Substitutions in a minibinder against an archaeal exosome protein

The starting design was a 64-residue minibinder that lay with its β-strands against a helix-and-loop surface of an archaeal exosome protein, or possibly one domain of it.

Target sequence: MGLHSVSWSVNVSALDQMKLIEDSLKWIAGEKSSIEITKDKSFHGAKQYYIEAKNNNKKDSQKSLERLGEEVLREILELGVQTRVDDNKFFHIRLELSELVRGEVSLANEKTVSSTVKGKFKIESYPGDSTIKVISNLIEELIDSAK

Starting binder sequence: RPDVKVLKERRITAGGQPYRAFILEFKGRLVLLVLSPNSVALIREVASEEDAERLLREYMESVQ

Computed backbone of the complex, before any changes:
Amino acid sequence: MGLHSVSWSVNVSALDQMKLIEDSLKWIAGEKSSIEITKDKSFHGAKQYYIEAKNNNKKDSQKSLERLGEEVLREILELGVQTRVDDNKFFHIRLELSELVRGEVSLANEKTVSSTVKGKFKIESYPGDSTIKVISNLIEELIDSAK
Amino acid sequence: RPDVKVLKERRITAGGQPYRAFILEFKGRLVLLVLSPNSVALIREVASEEDAERLLREYMESVQ
Repeated sequence: MGLHSVSWSVNVSALDQMKLIEDSLKWIAGEKSSIEITKDKSFHGAKQYYIEAKNNNKKDSQKSLERLGEEVLREILELGVQTRVDDNKFFHIRLELSELVRGEVSLANEKTVSSTVKGKFKIESYPGDSTIKVISNLIEELIDSAK
Repeated sequence: RPDVKVLKERRITAGGQPYRAFILEFKGRLVLLVLSPNSVALIREVASEEDAERLLREYMESVQ
């Protein structure tokens, strides 16, 4: 069992030079991911754009999780996987945008004072399986294979 | 891996909100990146670090 798909997204208020953000999202989501830009007017009436890289390939989705790196994957296990899994079988991760644009992966935390990149993985599980156990086992496998 | 280099980073509070501003070098180009807590607030190619600082000042004044 594993992952069905992944998306990585970020909110943007200005669109003049988006290539850096797009490159960063494609890097983490996979080169074959698709970019979608959605206009959103809800932020105090100012124009707000939602940029999303989606990848519906199971193998690419697992590679996206793997690109978090051993250190980040271990951190996720230590902090607890259960708080990141929702009722719809999505596993959620937030990264520091400032690090991702540099090609580095760092989990966002309570002290993050800037934009975050939101990752969302659809978990593949059989009926009756624990989604938490599925994603935990996958993360442990990825850590072990990094050795 | 992107060829991105952080040349300068600043933290600025404006309108009660914390911002982070960066001057980046990306594929031989200079880029001003301004991040609000939940959004990329500004991303703009600039001709020089001096132009980036001027644009940042103007932007931060506009959000006060």

The complexes described here were all modeled, and the binding outcomes drawn from them are predictions, not measurements.

The binder's Arg1 rested on target Gly103. Its first three strands met the target's helices, with Val4 and Val6 against Arg102, Phe26 against Leu20, and Arg20 and Leu35 at Ser98. On the fourth strand, Ser39 and Val40 hydrogen-bonded to target Ser13 and Ser115, Ile43 lay on Ile21, and Arg44 formed a salt bridge with Asp16. Each step altered the baseline, meaning the best design up to that point, and was compared with it.

Step 1. The substitution p.Leu33Thr fell on the binder's third strand, where leucine only grazed target Val101. It was predicted to weaken binding and was dropped. The variant could not be placed on the target with confidence, so any reason is tentative, but a shorter, more polar side chain may have thinned the sheet's hydrophobic face.

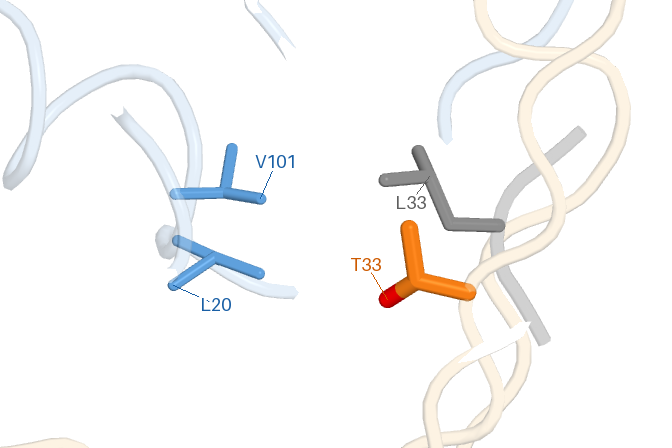
Binder p.Leu33Thr near target Leu20 and Val101, with the old side chain in gray, the new one in orange and target residues in blue. Dashes in these pictures mark polar contacts in a single prediction; the text goes by what most predictions agree on, which may be fewer bonds.

Step 2. On the first strand, p.Val4Trp replaced a valine lying against target Arg102. This design scored below the baseline. Again no reliable pose emerged; the large indole ring may have been hard to fit where valine had sat.

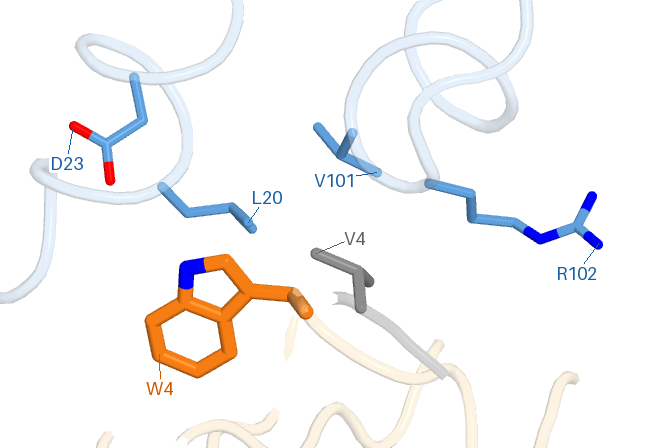
Binder p.Val4Trp with target Leu20, Asp23, Val101 and Arg102.

Step 3. Next came p.Val40Ile, on the fourth strand. Valine had touched target Val12, Ile21 and Leu97, and its backbone had bonded to Ser13 and Ser115. The substitution was predicted to strengthen binding and entered the baseline. Isoleucine kept only the Leu97 contact, which suggests that the binder had shifted. The extra carbon may have suited that hydrophobic spot, though the contacts alone did not explain the gain.

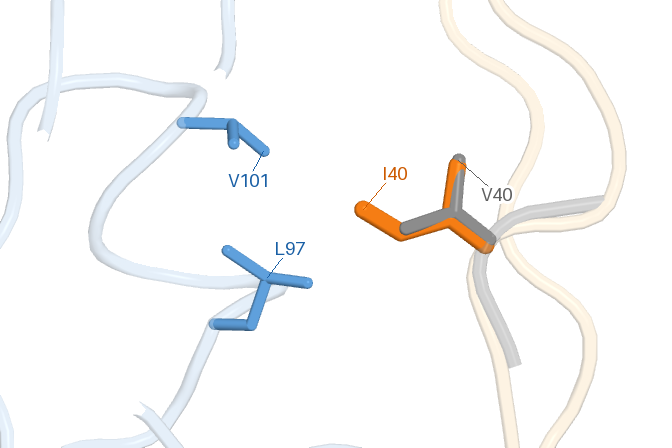
Binder p.Val40Ile with target Leu97 and Val101, the old binder laid onto the new pose.

Step 4. With p.Phe26Asn, the second strand lost an aromatic ring that had rested on target Leu20 and Asp23. This was expected to help, and it was carried forward. Asparagine still touched Leu20. Elsewhere, binder Lys27 settled against Asp23 and Arg1 bonded to the backbone of Leu100, although Asp3 came close to the like-charged Asp23. A small amide plausibly suited this partly charged surface better than a ring.

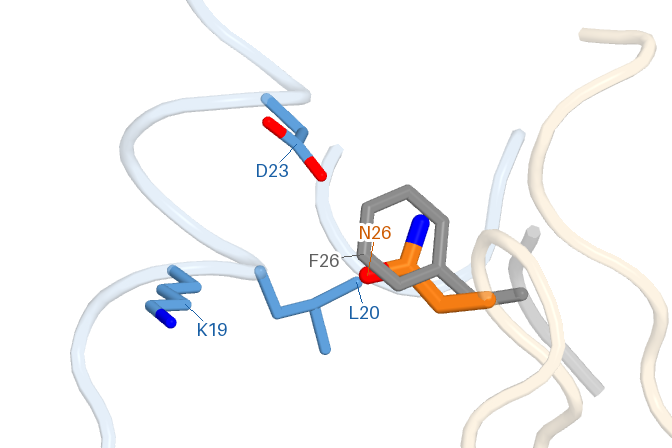
Binder p.Phe26Asn with target Lys19, Leu20 and Asp23.

Step 5. At the N-terminus, p.Arg1Pro replaced an arginine that now lay against target Ser24, Trp27 and Gly103 and hydrogen-bonded to Ser24 and the Leu100 backbone. The variant scored far below the baseline. Proline merely brushed Trp27, while binder Pro2 moved onto Trp27 and Gly103. That packing apparently could not replace arginine's reach and hydrogen bonds.

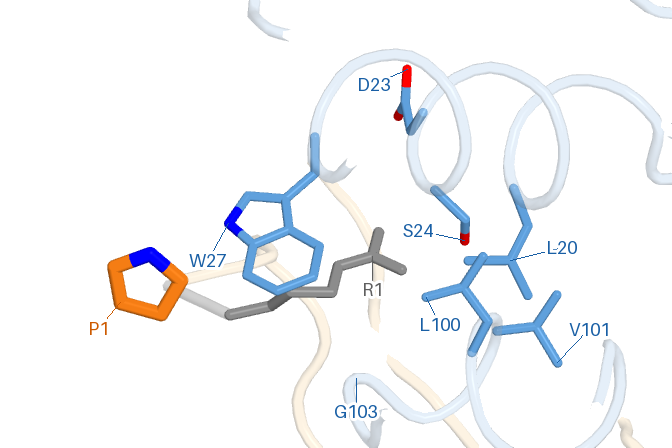
Binder p.Arg1Pro with target residues including Ser24, Trp27, Leu100 and Gly103.

Step 6. The substitution p.Gly15Ala added a methyl group in a binder loop that had no lasting contact with the target. Predicted binding was about the same, and the baseline kept glycine. Alanine also stayed clear of the target, which probably explains the indifference, although binder Leu24 and Ile43 picked up contact with Leu20.

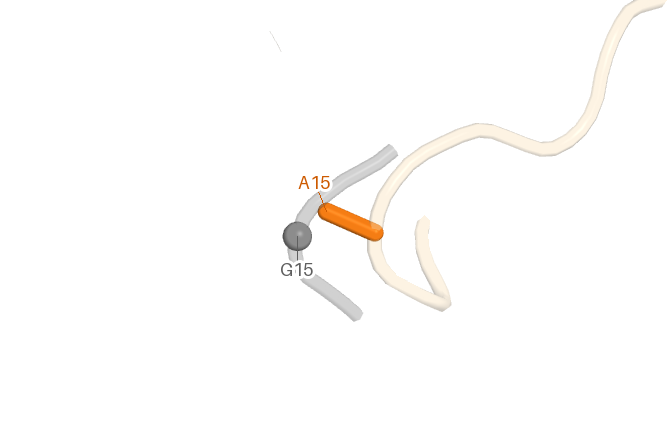
Binder p.Gly15Ala, with no target residue near enough to be drawn.

Step 7. In p.Arg1Ser, a small polar residue took the place of the arginine bonded to target Ser24 and Leu100. It was expected to hurt considerably. Serine touched Trp27 and made a backbone-to-backbone hydrogen bond with Gly103, but arginine's bonds were gone. A hydroxyl was presumably too short to span the same partners.

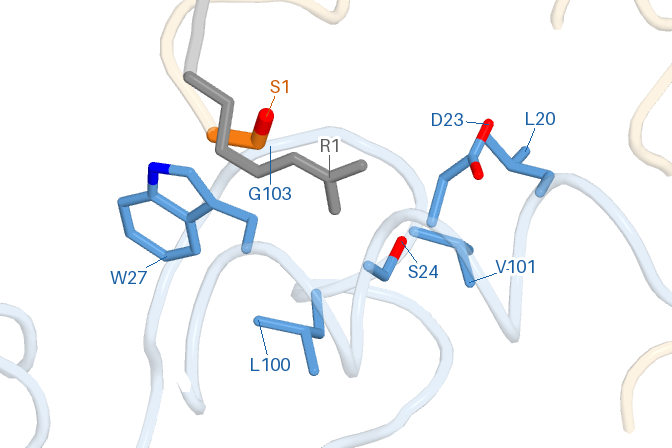
Binder p.Arg1Ser with target residues including Ser24, Trp27, Leu100 and Gly103.

Step 8. With p.Arg1Tyr, an aromatic ring was offered to the site that arginine had occupied among target Ser24, Trp27, Leu100 and Gly103. This was predicted to weaken binding greatly. Tyrosine made only glancing contact with Trp27. Size alone therefore seemed insufficient; the site appeared to favor a flexible chain tipped with hydrogen-bond donors.

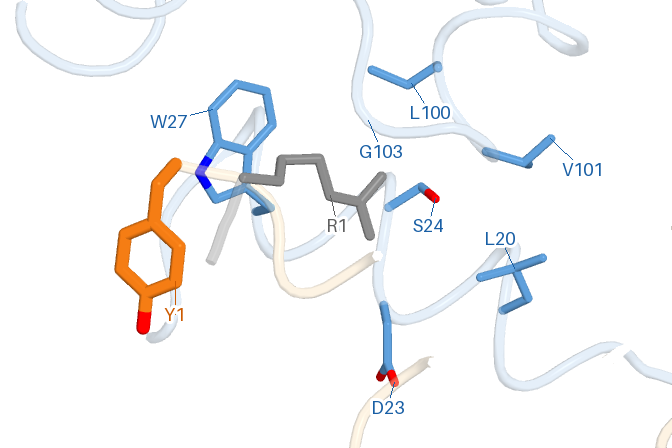
Binder p.Arg1Tyr with target residues including Ser24, Trp27, Leu100 and Gly103.

Step 9. On the second strand, p.Leu24Tyr enlarged a leucine that rested on target Arg102. The design scored far below the baseline. Tyrosine kept that contact and bonded to the Val101 backbone, but binder Arg1 lost its packing on Ser24 and its bond to Leu100. The ring may have bought a local bond at the expense of the N-terminal fit.

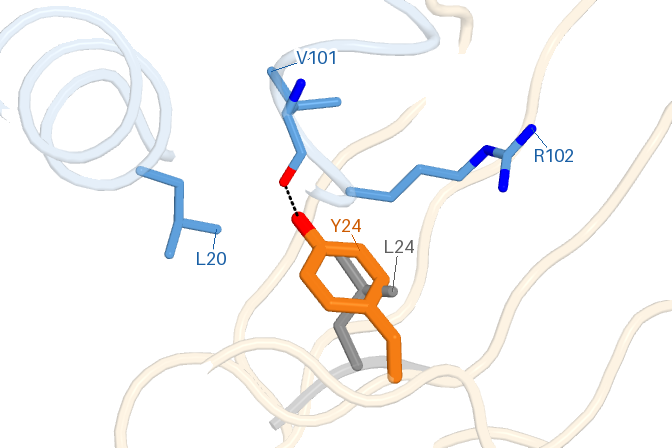
Binder p.Leu24Tyr with target Leu20, Val101 and Arg102.

Step 10. The substitution p.Leu24Phe put a ring without a hydroxyl in place of the same leucine beside target Arg102. It was expected to hurt badly. Phenylalanine reached Leu20, Val101 and Arg102, yet binder Arg1 again lost its packing on Ser24, and Ile40 came off Val101. Since both rings fared poorly, aromatic bulk was the likelier problem, rather than tyrosine's polarity.

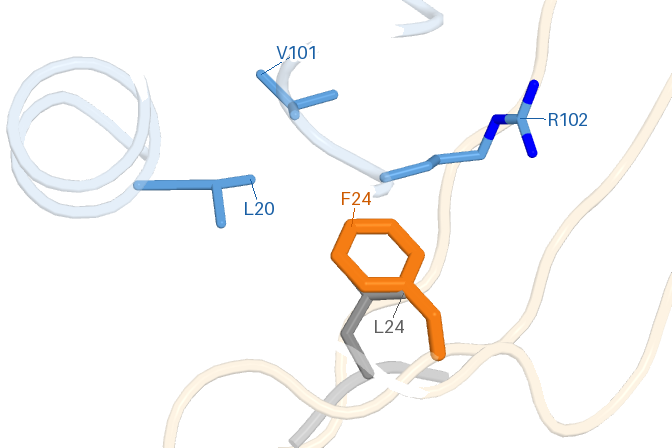
Binder p.Leu24Phe with target Leu20, Val101 and Arg102.

Step 11. On the fourth strand, p.Ile43Leu moved the branch point of a side chain nestled against target Leu15, Gln17 and Ile21. This was predicted to weaken binding. Leucine retained Ile21 and gained a backbone-to-backbone bond with Gln17, but no longer packed against Leu15 or Gln17. Isoleucine's β-branched shape, which also suits a strand, probably fitted better.

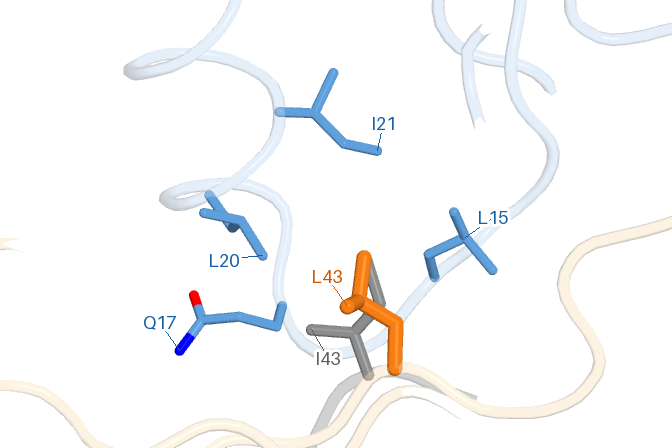
Binder p.Ile43Leu with target Leu15, Gln17, Leu20 and Ile21.

Step 12. In p.Phe22Trp, a second-strand phenylalanine lying on target Arg102 gave way to a larger aromatic. The result scored below the baseline. Tryptophan found no partner beyond Arg102, and binder Ile40 lost contact with Val101. The extra bulk may have disturbed the fit, though the contacts offered no clear explanation.

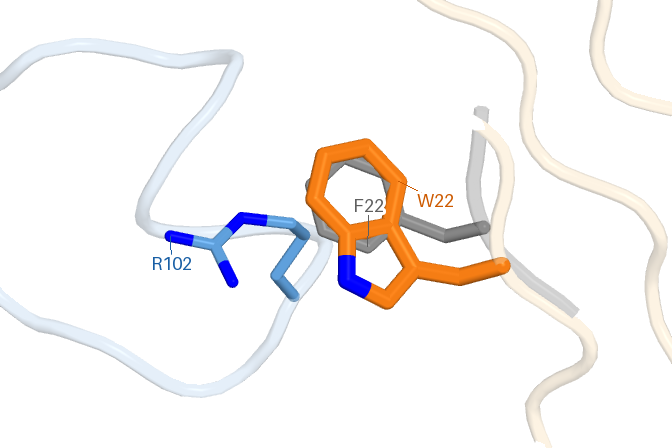
Binder p.Phe22Trp with target Arg102.

Step 13. Two substitutions came together in p.Asn26Tyr/p.Ser39Thr. Asparagine had touched target Leu20, while serine had just reached Ser114. The pair was expected to hurt. Tyrosine lay on Leu20 and Asp23 and hydrogen-bonded to Asp23 and the backbones of Lys19 and Leu20; threonine skimmed Ser115. However, binder Lys27, Ile40 and Ile43 lost their packing on Asp23, Val101 and Ile21, respectively. A cost for a ring at position 26 would agree with step 4, but neither substitution was isolated.

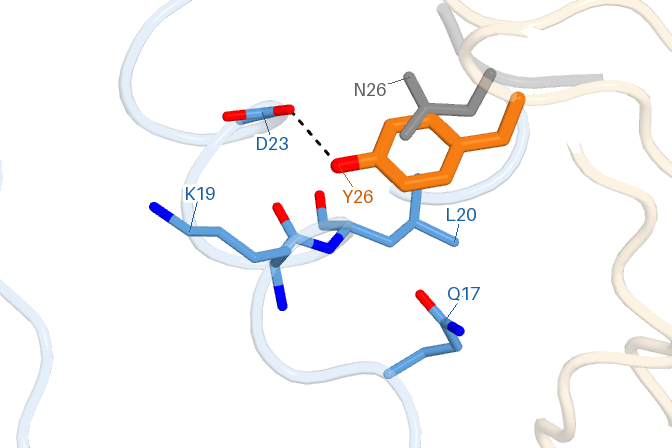
Binder p.Asn26Tyr with target Gln17, Lys19, Leu20 and Asp23.

Step 14. The pair p.Leu35Thr/p.Ser39Glu changed a third-strand leucine resting on target Ser98 and the fourth-strand serine at the edge of Ser114. Together they were predicted to strengthen binding, and both joined the baseline. Threonine scarcely met Ser98, whereas glutamate lay against Ser114 and hydrogen-bonded to it and to the backbones of Val113 and Ser114. Binder Asn38 moved from Val113 to Glu96 and Asn109. A carboxylate is a good acceptor for a loop's exposed amide groups, which may explain the gain, but the credit belonged to the pair.

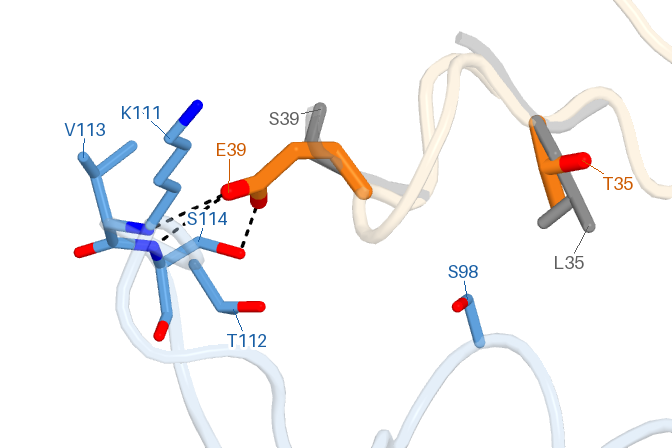
Binder p.Leu35Thr/p.Ser39Glu with target Ser98 and Lys111 through Ser114, the old binder laid onto the new pose.

Step 15. On the third strand, p.Val31Arg put a long, charged side chain where valine had touched target Gln17. It scored below the new baseline. Arginine lay against Leu20 instead. Binder Asn26 lost a hydrogen bond to Asp23, and Arg29 lost both its salt bridge to Asp23 and its contact with Lys19. The newcomer may have crowded or repelled Arg29, unsettling this polar network.

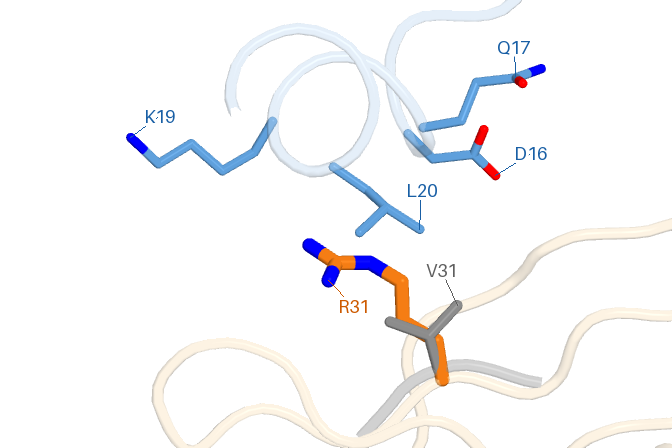
Binder p.Val31Arg with target Asp16, Gln17, Lys19 and Leu20.

Step 16. The substitution p.Arg1Pro was tried on the updated baseline, where arginine still bonded to target Ser24 and Leu100 and lay against Trp27 and Gly103. It was predicted to weaken binding. As before, proline hardly reached Trp27, and binder Pro2 moved onto Trp27 and Gly103. The changes at positions 35 and 39 had apparently not made arginine's hydrogen bonds dispensable.

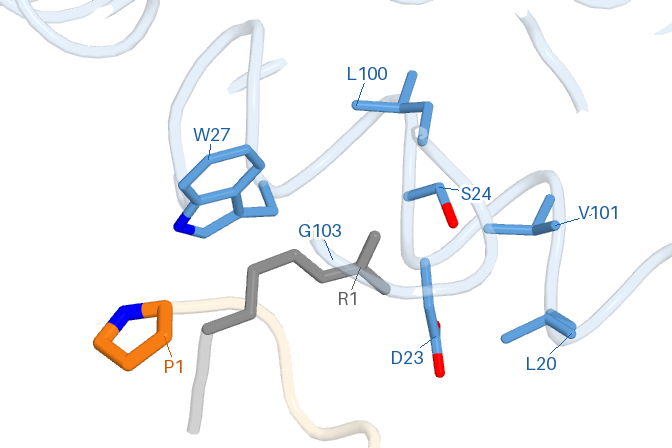
Binder p.Arg1Pro on the updated baseline, with target residues including Ser24, Trp27, Leu100 and Gly103.

Step 17. In p.Val4Ile/p.Asn38Gly, the valine had lightly touched target Val101, Arg102 and Gly103, and the loop asparagine had rested on Glu96 and Asn109. The combination was expected to hurt. Isoleucine packed against Leu20 and Arg102, and glycine's backbone bonded to Val113 and Ser114. Binder Arg1, however, lost its hold on Ser24 and Trp27. That loss may have outweighed the new contacts, although it could not be assigned to either substitution.

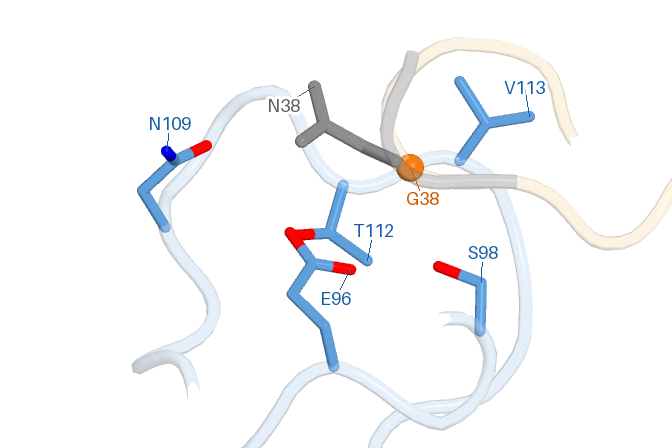
Binder p.Asn38Gly with target Glu96, Ser98, Asn109, Thr112 and Val113.

The best design overall was the one from step 14, carrying p.Phe26Asn/p.Leu35Thr/p.Ser39Glu/p.Val40Ile. It scored far above the starting design, and its interface was modeled with confidence.

Final binder sequence: RPDVKVLKERRITAGGQPYRAFILENKGRLVLLVTSPNEIALIREVASEEDAERLLREYMESVQ

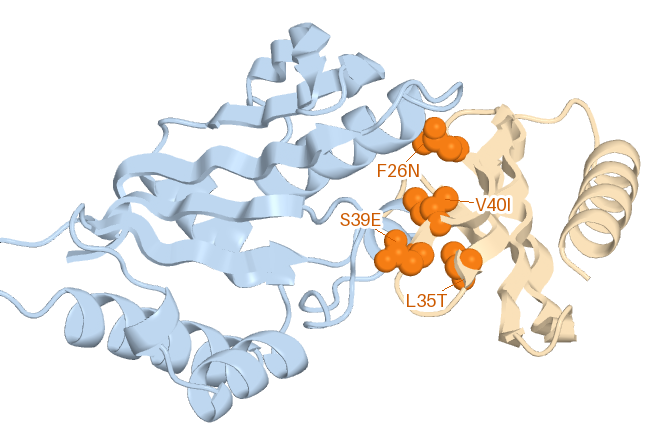
The final complex, with the target in pale blue, the binder in pale orange and the side chains that differ from the start as orange spheres.

For this target, the predictions favored a closely fitted hydrophobic center with polar anchors around it. The clearest anchor was binder Arg1, reaching target Ser24, Trp27 and the Leu100 backbone. In the center, they favored binder Phe22, Leu24 and Leu33 against the target's Val101–Arg102 patch, Ile40 on Leu97, Ile43 by Leu15 and Gln17, and a compact Val31 beside Gln17.

Around target Asp23, the favored arrangement was a small polar residue at binder position 26, supported by salt bridges from Lys27 and Arg29. At the target's Val113–Ser114 loop, it was glutamate at position 39, tested only together with Thr35. Binder Arg44 and Glu45 also engaged Asp16 and Gln17, but were never varied.

The predictions argued against replacing Arg1 with proline, serine or tyrosine, putting rings at position 24, or using tryptophan at 4 or 22. They also disfavored threonine at 33, arginine at 31 and leucine at 43. Above all, they favored preserving the existing anchors, since new local contacts often came with losses elsewhere and weaker predicted binding.